# A nanobody against a Polaribacter DUF4258 domain-containing protein

Target, the DUF4258 domain-containing protein from Polaribacter: MLIKRIGYYLVGLSIGSVAVYFFWQKKDASFDYGMDARTLKTIRIRKRLFSEEAKIAMEKYNIDTLKISTILYTGDVDFGKGNPRQKPCAEYYVTGKKELENVNLIIKRCDSTATIEKVIVD

Starting nanobody, numbered sequentially along the chain: QVQLVESGGGLVQSGDSLRLSCTASGRSIIDFLMGWYRQAPGKRRELVADIPDPDNTKYADSVKGRFTISRDNTKDTVYLQMNSLKPEDTAVYYCNALLFESTAEYWGKGTQVTVSS

Predicted complex (target, then binder):
């Protein structure tokens, strides 16, 4: 009686663990494989700083930090316009989507910080 | 641990073509900005071609129109097709992988390309 109940729980945990493992593998393969998404994640996890030029543009065009965060979650990275091999800090060019498609960011990613250097509104 | 193994170098004549290959092991090349560098004797190592993704290729001015970089993510391999080779292209060619999550770089041991006149 008790052994059968424990057996059902262990089977359920095993099935659940296998399902979670497959979901994480599939999710990692489909969500994180885009170089854009992975690059944006490296920017998001760093301490976020804003240059004075970026702050001025954000105020002028009414681009708040929420809009910046939205671009860093859903945007596109144009590796051709950036300089990802720049040292000591890589440079990335990021374009927003949808309502933010006219907003472009130039971002300097260092070891521990990510600085929004420019906000460019087309 | 990531290892890069280059192949396809050799001795050729001016005007010939060569195809270099770089195969990665230990980690998929989708995690890296991949590129080819070369170093001629007595000169600094220079970037020859860069391919962070299939749509974004960059080339040194000296090789534009002659060299083509490509990648096959399913084989974890990057290629450098070198056409119309010149004696000035003589160098050791190095595969480079830059981890875009950090500043970590990995280099192959290099493959010699020698172009005789």
């Amino acid at each position: 009686m008790l052994i059968k109940r424990i057996g059902y729980y262990l089977v359920g945990l095993s099935i659940g663990s296998v399902a979670v493992y497959f979901f994480w593998q599939k999710k990692d393969a489909s969500f994180d494989y885009g170089m854009d998404a992975r690059t944006l994640k490296t920017i998001r996890i760093r301490k976020r700083l804003f240059s004075e030029e970026a702050k001025i543009a954000m105020e002028k065009y009414n681009i708040d930090t929420l809009k910046i965060s939205t671009i860093l979650y859903t945007g596109d990275v144009d590796f051709g316009k950036g300089n990802p091999r720049q040292k000591p800090c890589a440079e990335y060019y990021v374009t927003g989507k949808k309502e933010l498609e006219n907003v472009n960011l130039i971002i300097k990613r260092c070891d521990s910080t990510a600085t929004i250097e420019k906000v460019i509104v087309d | 641990q990531v290892q890069l193994v280059e192949s396809g170098g050799g001795l050729v004549q001016s005007g010939d073509s060569l195809r270099l290959s770089c195969t990665a092991s230990g980690r998929s090349i989708i995690d890296f900005l991949m590129g080819w560098y070369r170093q001629a004797p007595g000169k600094r190592r220079e970037l020859v071609a860069d391919i962070p993704d299939p749509d974004n290729t960059k080339y040194a001015d000296s090789v534009k129109g002659r060299f083509t970089i490509s990648r096959d993510n399913t084989k974890d391999t990057v290629y450098l097709q070198m056409n119309s080779l010149k004696p000035e292209d003589t160098a050791v060619y190095y595969c480079n992988a830059l981890l875009f999550e950090s500043t970590a770089e990995y280099w192959g041991k290099g493959t010699q390309v020698t172009v005789s006149s």

The structures and binding effects described here, however plausible, were computed rather than measured.

## N96->S

With N96->S in the binder's CDR3, predicted affinity decreased relative to the parent, here the starting design. N96 had hydrogen-bonded to target R85, which a shorter serine might not reach. The mutant could not be placed reliably on the target, so that explanation remained a guess.

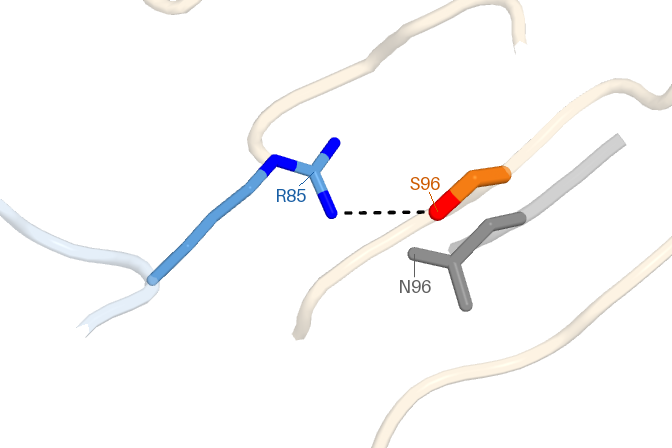
N96->S beside target R85, with the old side chain gray, the new one orange and target residues blue. These views use one predicted model apiece and draw its polar contacts as dashes; some don't hold up in repeat predictions, and the text doesn't count them.

## M34->D

Following M34->D, predicted affinity fell below the parent's. M34, in CDR1, had only grazed target R85, and the mutant gave no trustworthy bound structure. This position usually faces the nanobody's core, so I suspected the cost of burying a charge.

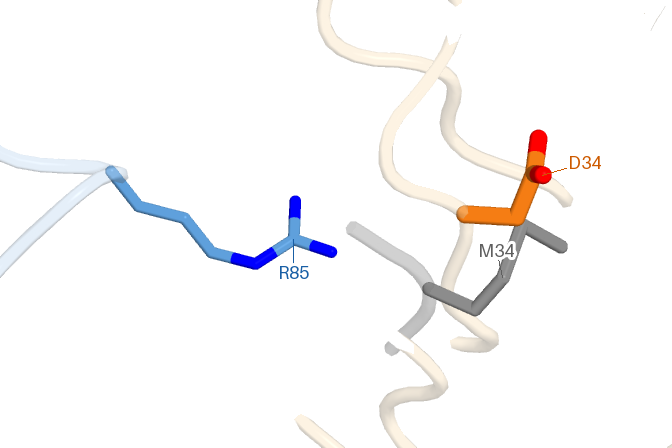
M34->D near target R85.

## D53->S + F100->L

Computationally, the binder carrying D53->S + F100->L bound more favorably than the parent, and it became the new parent. Position 53 in CDR2 and position 100 in CDR3 both still lay against target M35, and the backbone at 100 kept its hydrogen bond to target R109. Elsewhere, the backbone of binder S102 gained a bond to R109, and binder E105 formed a salt bridge with target R85. Neither change could be credited alone.

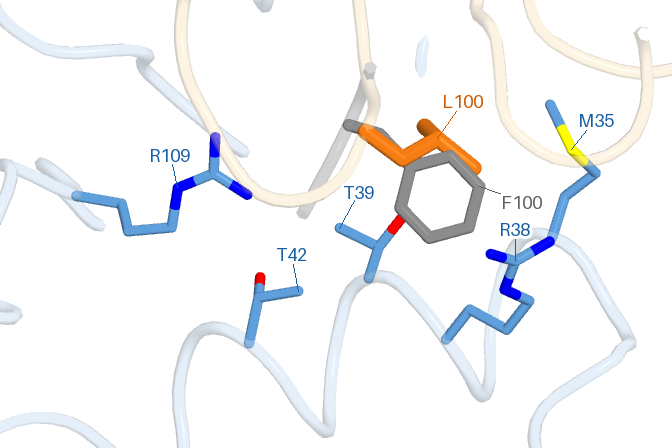
F100->L among target M35, R38, T39, T42 and R109.

## L100->H

Carrying L100->H, the binder formed a weaker predicted interaction than the parent did. Histidine kept leucine's contacts and also reached target T39 and F79. However, binder N56 came off F79, and binder E101 and S102 lost their backbone hydrogen bonds to target R46 and R109. Accommodating the polar ring apparently cost more than it returned.

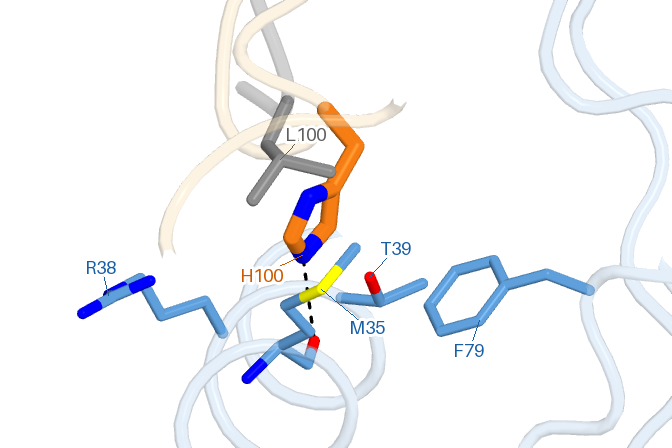
L100->H with target M35, R38, T39 and F79.

## G35->S

My read on G35->S, from the prediction, was a loss in affinity against the parent. The CDR1 glycine had hardly met target R85, whereas serine hydrogen-bonded to it. Two salt bridges disappeared, from binder E101 to target R38 and from binder E105 to R85, probably outweighing the new bond.

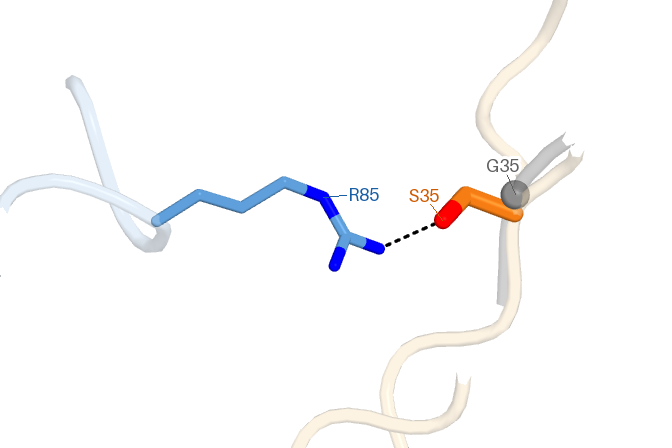
G35->S beside target R85.

## L100->P

With L100->P, predicted affinity increased over the parent, and the change was kept. Proline retained the contacts with target M35 and R109, added packing against F79, and made a backbone hydrogen bond to target Y92. Binder L33 also settled against M35 and F79, and the backbone of binder D31 bonded to target R38.

Histidine had also reached F79, and had shed the same three contacts at binder N56, E101 and S102 that were lost here. I therefore inferred that proline's advantage came from holding CDR3 in a shape that fitted Y92 and let CDR1 close in.

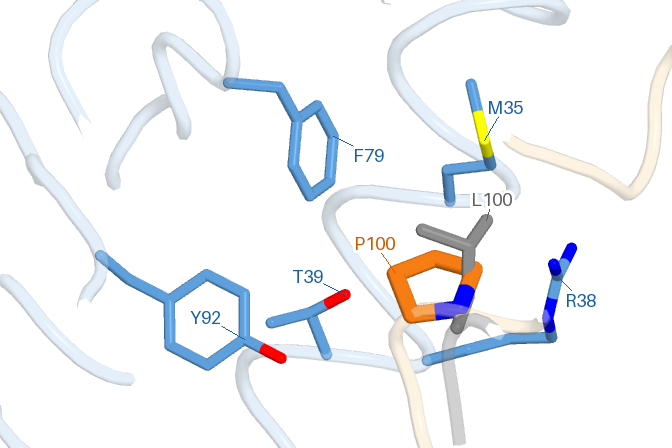
L100->P among target M35, R38, T39, F79 and Y92.

## T103->D

Following T103->D, computed affinity rose above the parent's, and the aspartate was carried forward. This CDR3 threonine had made no lasting contact with the target. Aspartate formed a salt bridge with target R109, plausibly helping by pairing a charge on this basic surface without displacing anything.

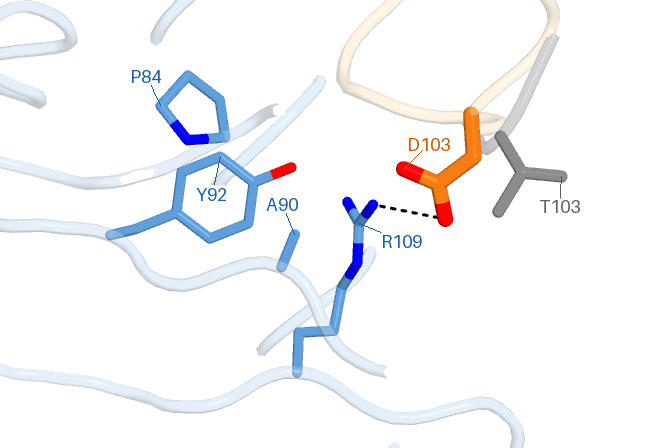
T103->D with target P84, A90, Y92 and R109.

## D50->Q + E101->D

Computationally, the binder carrying D50->Q + E101->D bound far less favorably than the parent. In CDR2, D50 had packed against target R85 and paired with its charge; neutral glutamine instead bonded to the backbone of target F79. Binder Y37 gained packing on R85, but binder K58 lost its bond to the backbone of target G82. In CDR3, D101 preserved glutamate's packing and salt bridge with target R38. I suspected the missing R85 salt bridge, although neither change was tested alone.

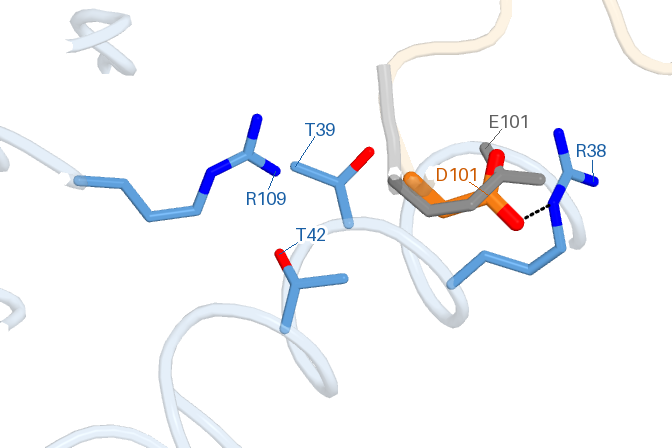
E101->D with target R38, T39, T42 and R109.

## P52->K

Carrying P52->K, the binder formed a predicted interaction that roughly matched the parent's, so proline stayed. The CDR2 proline had rested on target F79. Lysine kept that contact and added packing on target M35, a salt bridge to D36 and a hydrogen bond to the V77 backbone. Meanwhile, binder L33 lost its M35 packing and its backbone bond to target R85, so gains and losses seemed to cancel.

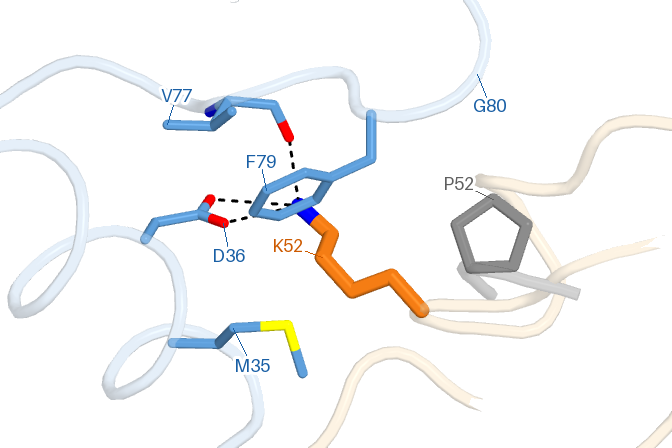
P52->K among target M35, D36, V77, F79 and G80.

## P100->F

I read P100->F as a large loss in predicted affinity relative to the parent. The restored phenylalanine still touched target M35 and F79 and kept the backbone bond to R109, but the bond to target Y92 vanished. So did the contacts that binder D31 and L33 had gained with proline. This supported the idea that loop shape mattered more here than hydrophobic bulk.

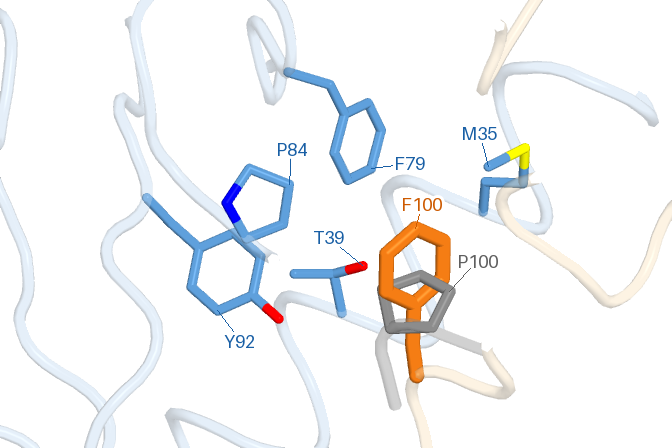
P100->F with target M35, T39, F79, P84 and Y92.

## L33->I

With L33->I in CDR1, predicted affinity increased, and this mutant became the parent. Like leucine, isoleucine lay against target M35, F79 and P84 and bonded through its backbone to target R85. The added contact was indirect, with binder D31 now packing on target R38. The β-branched side chain may have steadied the loop, but its own contacts did not explain the gain.

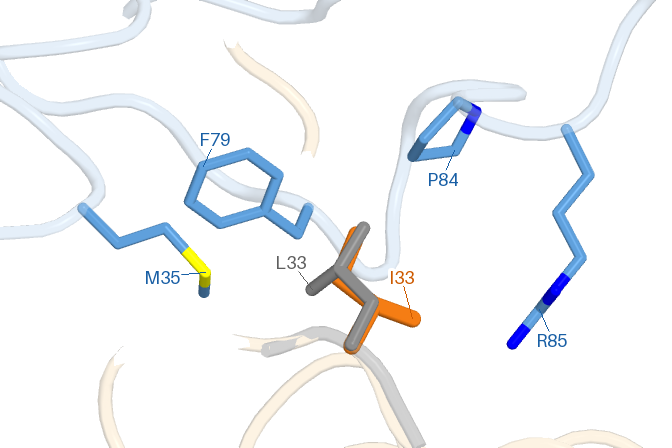
L33->I against target M35, F79, P84 and R85.

## E101->Y

Following E101->Y, modelled affinity dropped far below the parent's. Tyrosine still packed against target R38 but could not replace glutamate's salt bridge. Binder D31 also lost its packing, backbone bond and salt bridge to that arginine, suggesting that the acid at 101 helped position R38 for both loops.

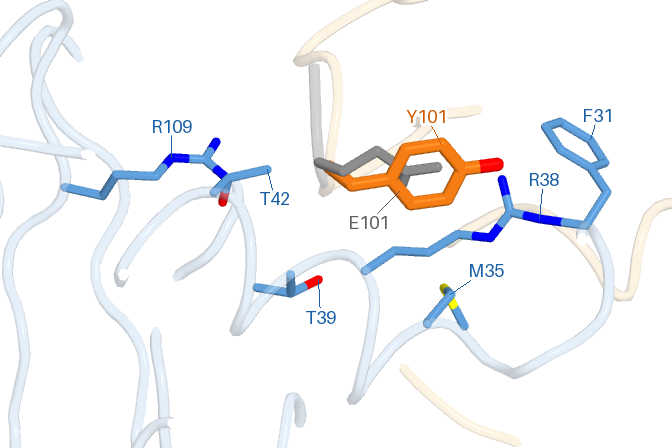
E101->Y with target F31, M35, R38, T39, T42 and R109.

## D31->Y + P100->E

In the computation, the binder carrying D31->Y + P100->E bound much less favorably than the parent. Tyrosine merely brushed target R38, which aspartate had held closely. Glutamate kept the backbone bond to target R109 but gave up proline's contacts with target M35, F79 and Y92, a largely nonpolar patch ill suited to a charge. Binder I30 picked up packing on target F31, evidently too little to compensate. Either change, or both, could have driven the loss.

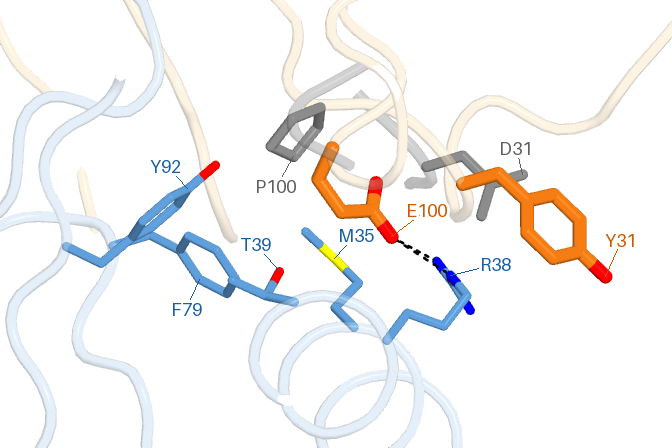
D31->Y + P100->E with target M35, R38, T39, F79 and Y92.

## L98->Y

Carrying L98->Y in CDR3, the binder formed a far weaker predicted interaction than the parent. Tyrosine kept leucine's packing on target P84 and R85 and even added a hydrogen bond to the P84 backbone. The contacts did not account for the loss; crowding around R85 by the larger ring was one possibility.

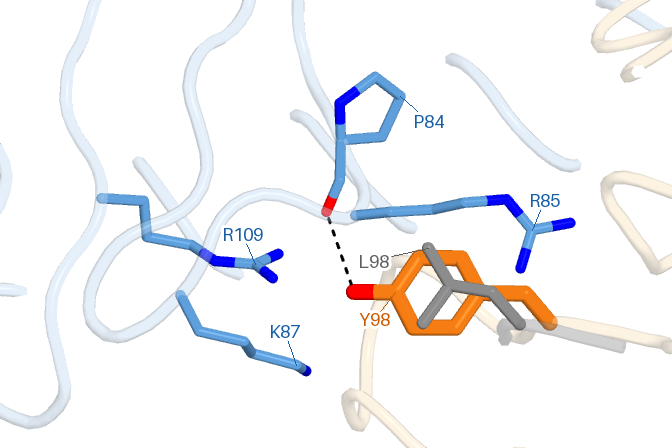
L98->Y among target P84, R85, K87 and R109.

## D31->N

My read on D31->N was probably no real difference in predicted affinity, and the parent was retained. Asparagine replaced aspartate's salt bridge, packing and backbone bond to target R38 with a hydrogen bond, while binder P100 lost its packing on target Y92. The charge at binder position 31 thus seemed dispensable, at least with E101 present.

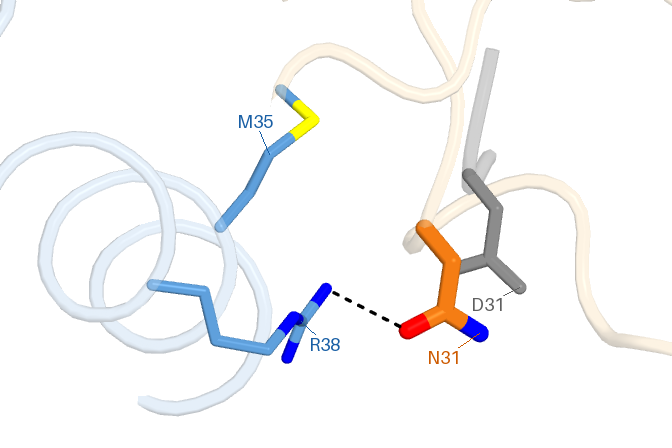
D31->N beside target M35 and R38.

## F32->M

With F32->M, predicted affinity about matched the parent's, and phenylalanine stayed. Both side chains at this CDR1 position only skimmed target M35, so exchanging one hydrophobic residue for another presumably left the interface much as it was.

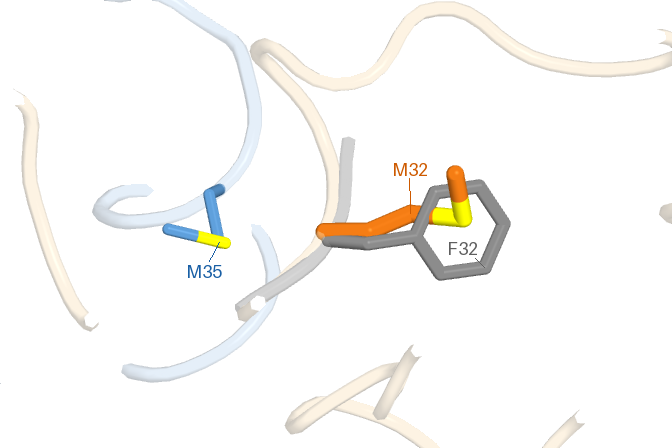
F32->M near target M35, with the old binder laid onto the new pose.

## The final design and what the predictions favored

The best design carried L33->I + D53->S + F100->P + T103->D: QVQLVESGGGLVQSGDSLRLSCTASGRSIIDFIMGWYRQAPGKRRELVADIPSPDNTKYADSVKGRFTISRDNTKDTVYLQMNSLKPEDTAVYYCNALLPESDAEYWGKGTQVTVSS

It was predicted to bind far better than the starting nanobody, with a confidently modelled interface.

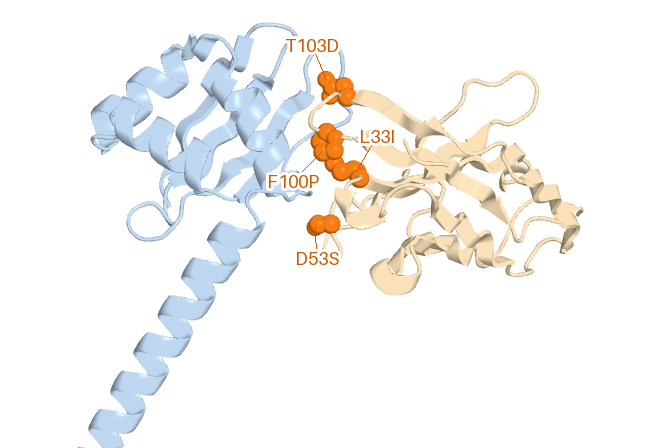
The final complex, with the target pale blue, the binder pale orange and side chains that differ from the start as orange spheres.

The predictions favored acidic partners for three target arginines: binder D50 and E105 for R85, E101 for R38, and D103 for R109. Binder Y37 and N96 supplied further hydrogen bonds to R85, while position 31 served R38 about equally well as aspartate or asparagine.

For the target's nonpolar patch of M35, F79, P84 and Y92, they favored compact hydrophobic residues on the binder: isoleucine at 33, leucine at 98 and proline at 100, the last probably as much for backbone shape as for packing.

They disfavored aromatic replacements at binder positions 98, 100 and 101, aspartate at 34, serine at 35 or 96, and the double changes that neutralized D50 or put a charge at 100. An extra contact was no guarantee of better predicted binding, particularly when existing bonds to target R38 or R85 were lost along the way.